Scientist: The target is a VOC domain-containing protein from unclassified candidate division Zixibacteria, possibly just one domain of it.

Target sequence: MNGFCHIEIPCTDLKRISKFYNSVFSWESKEYPEMQYIVFKAPEGVSGGFSKDLKAAPKGTGPLMHIMVNDIEAYFKKIEASGGKTVRPKTAIPGIGHYGVFSDTEGNEIAMFTPQM

Starting nanobody, numbered sequentially rather than by an antibody scheme: QVQLVESGGGPVEAGGSLRLSCAASGRINDNYFMAWFRQAPGKEREFLSVLRLRSGRPSIADSVKGRFTMSRDPAKITVYLQMNGLKPEDTAVYYCAAVSVFELYDPSDWRDIADWGQGTQVTVSS

Structure prediction before any mutation:
Amino acid sequence: MNGFCHIEIPCTDLKRISKFYNSVFSWESKEYPEMQYIVFKAPEGVSGGFSKDLKAAPKGTGPLMHIMVNDIEAYFKKIEASGGKTVRPKTAIPGIGHYGVFSDTEGNEIAMFTPQM
Amino acid sequence: QVQLVESGGGPVEAGGSLRLSCAASGRINDNYFMAWFRQAPGKEREFLSVLRLRSGRPSIADSVKGRFTMSRDPAKITVYLQMNGLKPEDTAVYYCAAVSVFELYDPSDWRDIADWGQGTQVTVSS
């Protein structure tokens, strides 16, 4: 109880944004063309929607969500190949793990995190 | 639970206009889509338009684009269907539907999980 249950990611192009997250993170999605909305399901954790009702936050602002990944540098390669950009490269958090920040095809800034073993 | 009450139907002459209203109450909020459908005698329900309450930006079916528009009252949970240039083939029962984004996780057809109004009859005479 009291946790995130639905995440909305802003977009202007539903097919482009859903393809990006599917190609990089294997998020499955279902389109609702009449509603101009797409629901996505991450392999683990919380699911959400791609929403044309929202705008990407200005760079360096807004909440910073973290996606758990096992190899940040490998995912940056997938991100760049899929039209995203590296914003902050793999960075150590001493005693905790590593993180990095990417920008998706709509300019949303999202982090990745790998915990220390 | 969401309750939906349509109004504004009735007889109208061809070429005329009508404005339908759908008042929503209950546990409805900005995370809902609201839609208009119609059902002519002997036919299946036909999608006409939809908007998300948060944005109020409508999407209109091609079959009625240019004649029908959808809007919402920004002060309350009421949506409208403005119907212009009415034709006898627009004769149908018009239905309002509501479904939340949280219900879209269900793989079922969203029409089967939406809340529906009882409908309002529109009859267009020639």

Colleague: All structures and changes in binding here are computed predictions, not measurements.

Scientist: The first trial changes Y to R at binder position 105, in CDR3. The tyrosine lies against target H6, V39 and S47, and hydrogen-bonds to H6 and the backbone of S47 and G48. Can you tell me whether this improves affinity?

Colleague: No, predicted affinity is steady, so the parent stays. Arginine still meets target H6 and V39 and hydrogen-bonds to the C5 backbone, perhaps offsetting the lost bonds.

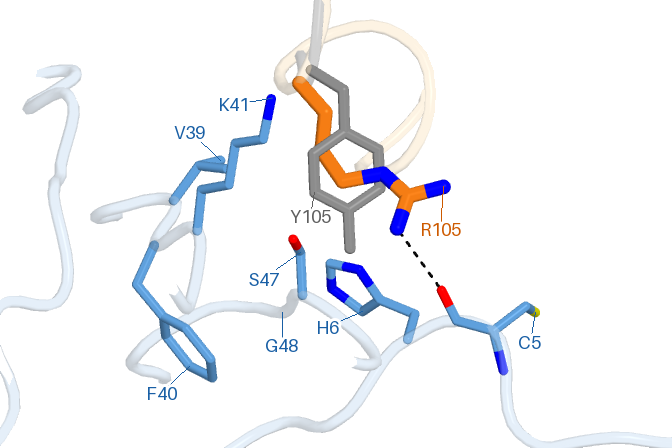
Y to R at position 105 near target C5, H6 and V39, with the old side chain gray, the new one orange and target residues blue. The close-ups each come from a single predicted structure, whose polar contacts are dashed; the text counts only contacts that most of the models share.

Scientist: CDR3's F102 rests on target C5 and H6. Is F to L at position 102 expected to enhance or reduce affinity?

Colleague: It is expected to do neither, and isn't kept. Leucine holds on to target H6 but loses C5, so a smaller hydrophobic group seems sufficient.

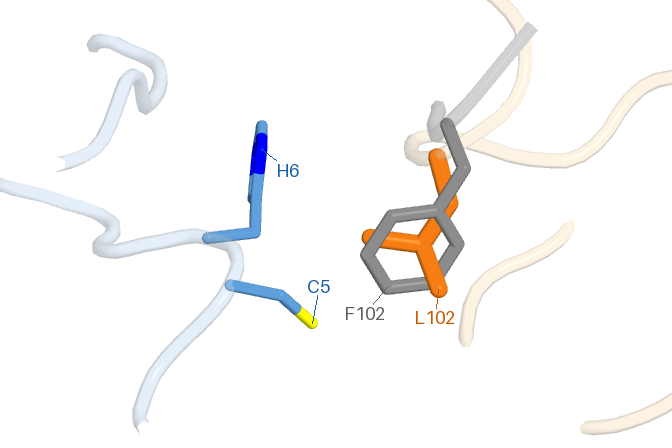
F to L at position 102, beside target C5 and H6.

Scientist: CDR3's P107 makes a backbone hydrogen bond to target K30. What happens to binding with P to F at position 107?

Colleague: It is predicted to go up, and this becomes the parent. The ring lies across target strand residues E28, S29, K30, V39 and K41, and binder S108 gains a backbone hydrogen bond to target Y32. Phenylalanine probably covers surface proline cannot reach, including the nonpolar stems of the lysines.

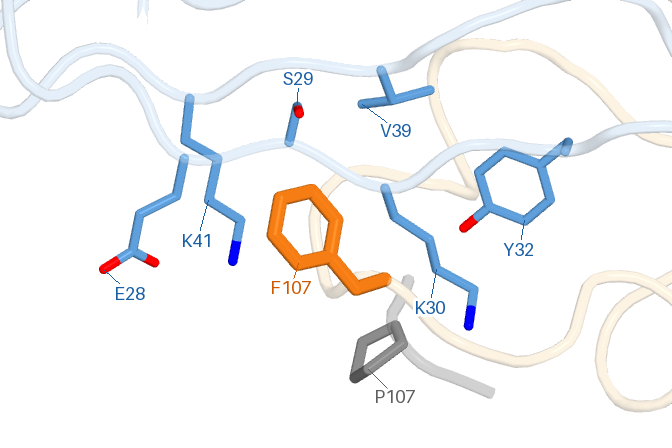
P to F at position 107, with target E28, S29, K30, V39 and K41.

Scientist: CDR3's L104 nestles against target Y32, M35 and V39. Would binding be better or worse after L to Q at position 104?

Colleague: Far worse, by prediction, so leucine stays. The complex cannot be modelled reliably, which leaves no contacts to read. Presumably this greasy patch depends on leucine's particular fit, which a polar amide cannot reproduce.

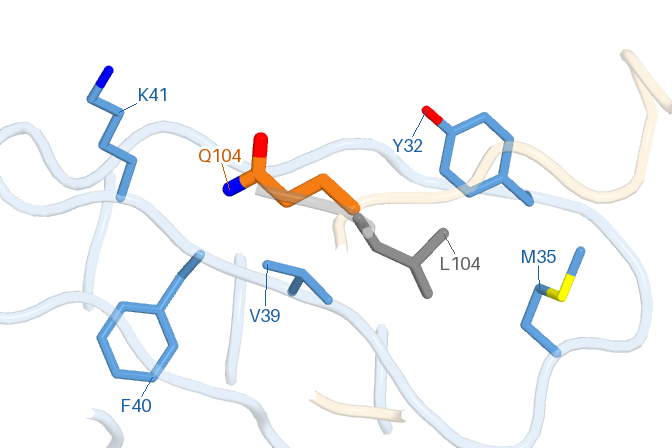
L to Q at position 104, near target Y32, M35 and V39.

Scientist: Binder Y105 now touches target H6, V39 and S47, with hydrogen bonds to C5, H6 and K41. Does Y to L at position 105 improve affinity?

Colleague: No, computed affinity is steady, and the parent stands. Leucine only grazes target H6, V39 and K41, suggesting that the tyrosine's many contacts add little overall.

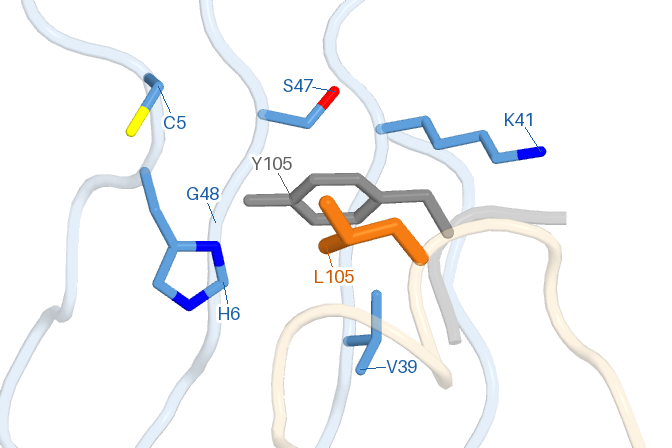
Y to L at position 105, near target H6, V39 and K41.

Scientist: CDR3's V101 leans on target Y37. Is V to W at position 101 expected to strengthen or weaken binding?

Colleague: Neither is expected, so valine stays. Tryptophan reaches target H6 as well as Y37, but binder F102 loses H6 and binder R54 loses its salt bridge to target E8. The gains and losses may cancel.

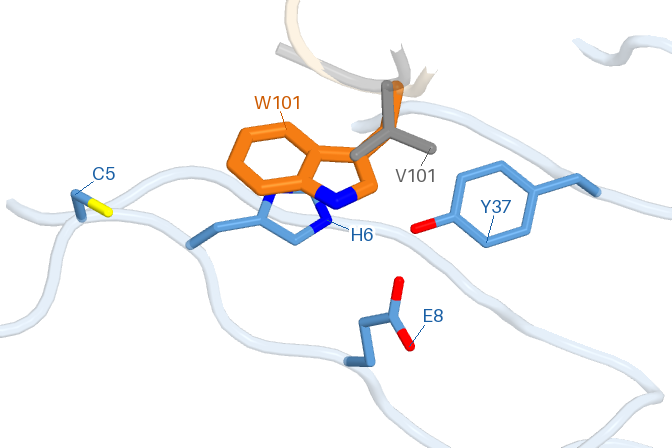
V to W at position 101, with target H6, E8 and Y37.

Scientist: What happens to binding with L to I at position 104, where leucine meets target Y32, M35 and V39?

Colleague: It is predicted to go down, and the change is dropped. Isoleucine touches the same residues and adds a backbone hydrogen bond to target Y32, so its contacts don't explain the loss. Branching nearer the backbone may suit the site less well.

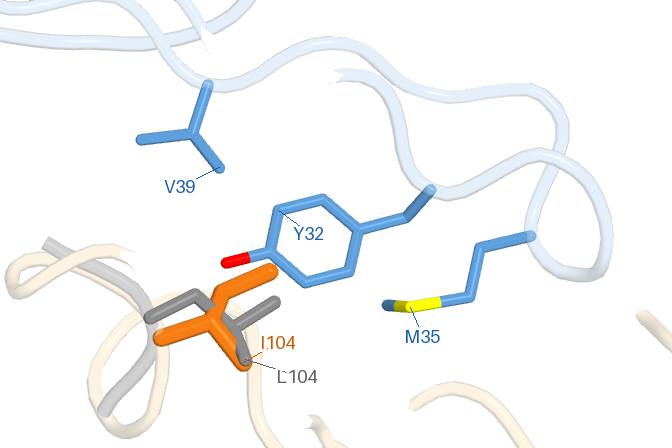
L to I at position 104, against target Y32, M35 and V39.

Scientist: CDR2's S55 touches and hydrogen-bonds to target D53. Would binding be better or worse after S to N at position 55?

Colleague: Neither, it should be similar in the prediction, so serine stays. Asparagine only brushes target D53, and binder R57 loses its salt bridge there. These polar links seem dispensable.

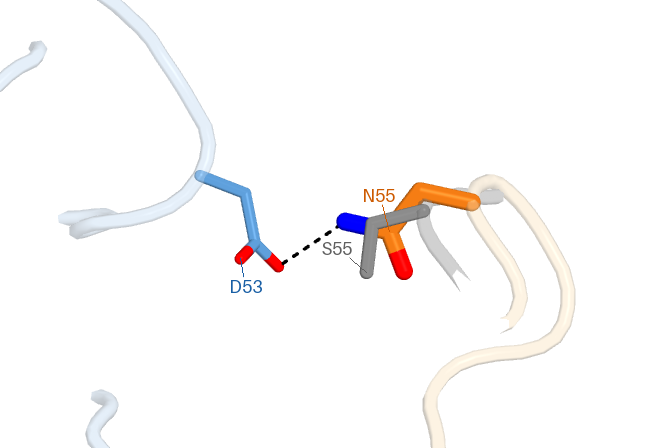
S to N at position 55, beside target D53.

Scientist: Can you tell me whether L to Y at position 104, replacing the leucine against target Y32, M35 and V39, improves affinity?

Colleague: No, predicted affinity drops sharply, and the parent stands. No dependable binding arrangement emerges. A rigid ring with a hydroxyl may fit poorly where leucine sits.

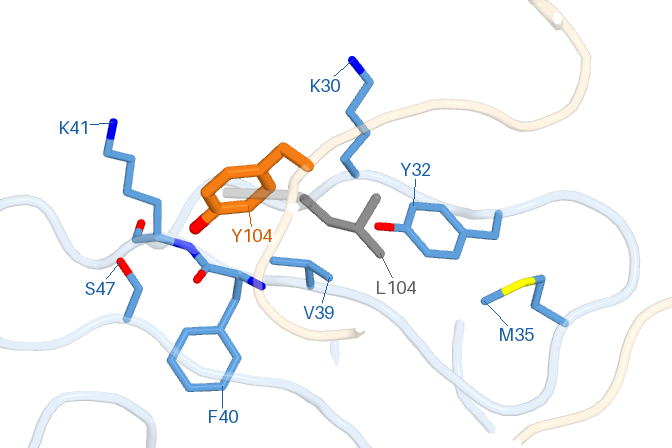
L to Y at position 104, near target Y32, M35 and V39.

Scientist: CDR3's R111 forms a salt bridge with target E34. Is R to S at position 111 expected to enhance or reduce affinity?

Colleague: It is expected to reduce it, so arginine stays. Serine makes no lasting contact with the target. Short and uncharged, it probably cannot replace the pairing with that helix glutamate.

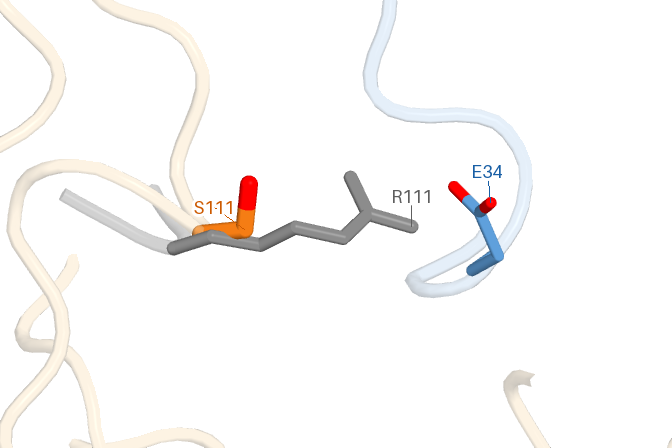
R to S at position 111, near target E34.

Scientist: Now take Y to R at position 105 on the parent carrying F107. The tyrosine touches target H6, V39 and S47 and bonds to C5, H6 and K41. What happens to binding?

Colleague: It is predicted to go up, making this the new parent. Arginine keeps just the hydrogen bond to the target C5 backbone and contact with H6, which doesn't explain the gain. The same change was neutral alongside binder P107, so its value appears to depend on the surrounding loop.

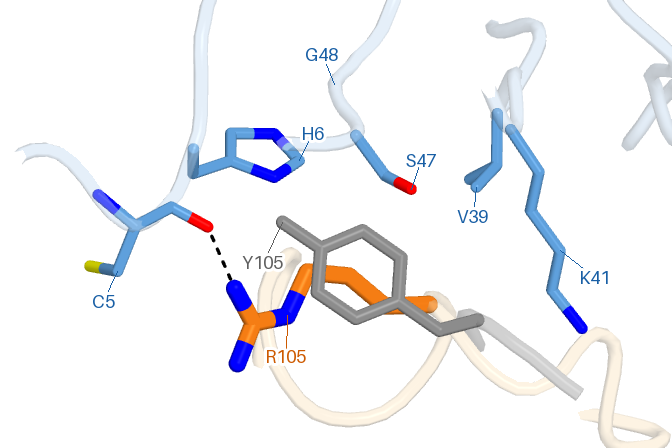
Y to R at position 105, with target C5, H6, V39 and K41.

Scientist: CDR2's V50 sits against target M35. Would binding be better or worse after V to D at position 50?

Colleague: Worse, the prediction says, so valine stays. Aspartate still touches target M35 and hydrogen-bonds to its backbone. That probably fails to repay the cost of placing a charge against methionine, close to the acidic target E34.

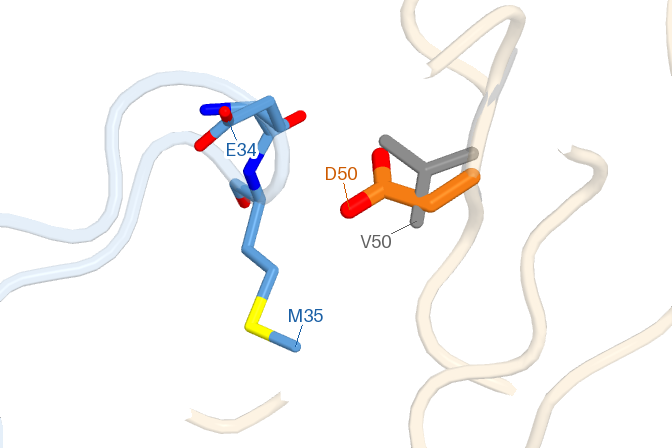
V to D at position 50, beside target E34 and M35.

Scientist: This trial combines R to W at position 57 in CDR2 with V to G at position 99 and F to L at position 102 in CDR3. Binder R57 grazes target K52 and D53, V99 grazes target M35, and F102 rests on target H6. Does affinity improve?

Colleague: Yes, predicted affinity improves, and all three enter the parent. Tryptophan settles against target K52 and D53, glycine makes no stable contact, and leucine keeps H6. Binder R52 trades its salt bridge with target E8 for contact with M35 and a hydrogen bond to its backbone. The tryptophan's broad face may help, but no single change can be credited.

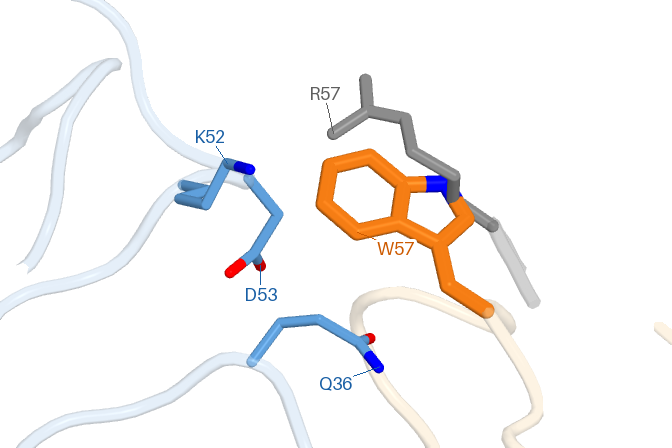
R to W at position 57, with target Q36, K52 and D53.

Scientist: Binder L104 now rests mainly on target Y32. Is L to F at position 104 expected to strengthen or weaken binding?

Colleague: It is expected to weaken it greatly, and isn't kept. Phenylalanine touches target Y32 and V39, but binder R52 leaves target M35 and Y37 and returns to E8. The ring may disturb the fit nearby; hydrophobicity alone seems insufficient.

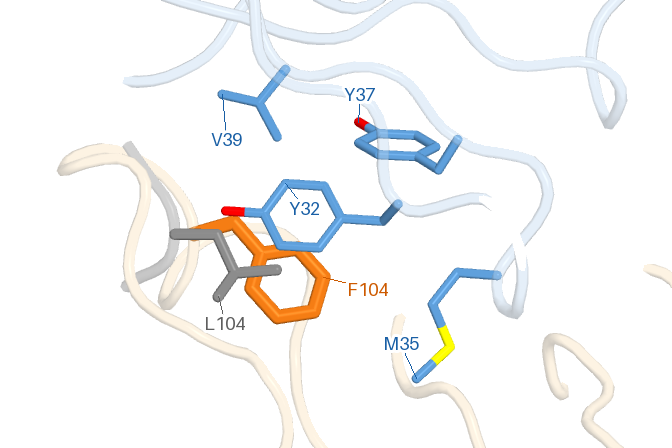
L to F at position 104, with target Y32, M35, Y37 and V39.

Scientist: What happens to binding with V to P at position 101, where valine contacts target Y37?

Colleague: It is predicted to fall steeply, so valine stays. Proline still touches target Y37, while binder R52 again loses target M35 and Y37. Since tryptophan was tolerated, I suspect proline's constraint on the CDR3 backbone.

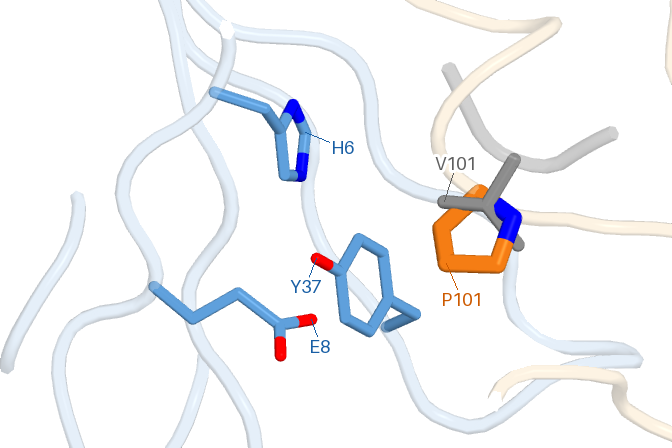
V to P at position 101, near target H6, E8 and Y37.

Scientist: This trial combines W to I at position 57, L to Y at position 104 and R to K at position 105. Binder W57 covers target K52 and D53, L104 meets target Y32, and R105 bonds to the target C5 backbone. Would binding be better or worse?

Colleague: Far worse, by prediction, and none is kept. Isoleucine loses hold of the target, tyrosine touches Y32, M35 and V39, and lysine only skims K41. Tyrosine at 104 was very costly alone on an earlier parent, making it a suspect, but the effects can't be separated here.

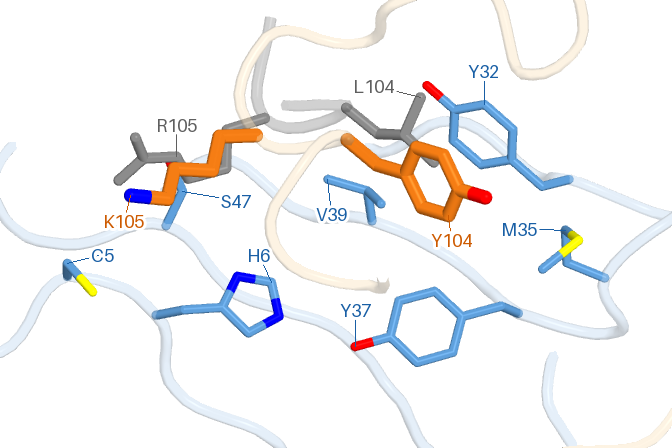
L to Y at position 104 and R to K at position 105, with target C5, H6, Y32, M35 and V39.

Scientist: Which design is best overall?

Colleague: The parent carrying W57, G99, L102, R105 and F107. It is predicted to bind far better than the start, with a confidently modelled interface.

Its sequence is: QVQLVESGGGPVEAGGSLRLSCAASGRINDNYFMAWFRQAPGKEREFLSVLRLRSGWPSIADSVKGRFTMSRDPAKITVYLQMNGLKPEDTAVYYCAAGSVLELRDFSDWRDIADWGQGTQVTVSS

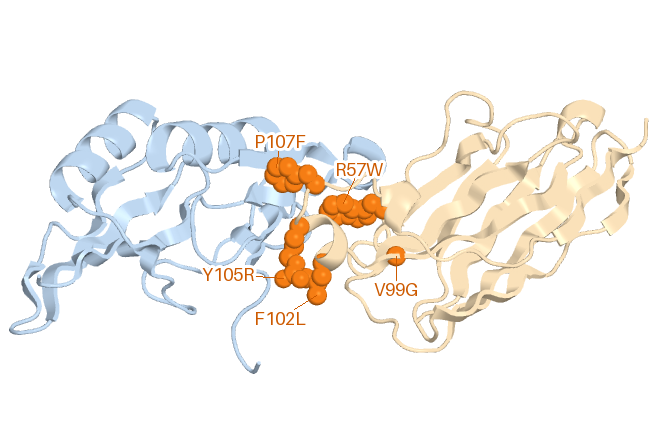
The final complex, with the target pale blue, the binder pale orange and side chains that differ from the start as orange spheres.

Scientist: What does this target want from a binder?

Colleague: The predictions favor hydrophobic cover around target Y32, M35 and Y37, supplied by binder F33, V50, V101, L104 and W110. Position 104 is the most demanding, with leucine beating every replacement tried. They also favor an aromatic ring at 107 across the target's strands, arginine at 111 facing target E34, and, with F107 present, arginine at 105 by the target C5 backbone. Tryptophan at 57 against target K52 and D53 is supported only together with binder G99 and L102.

Binder positions 55 and 102 appear more forgiving. The predictions argue against polar, aromatic or beta-branched replacements at 104, proline at 101, an acid at 50 and losing the salt bridge at 111. Extra contacts alone don't guarantee better predicted binding.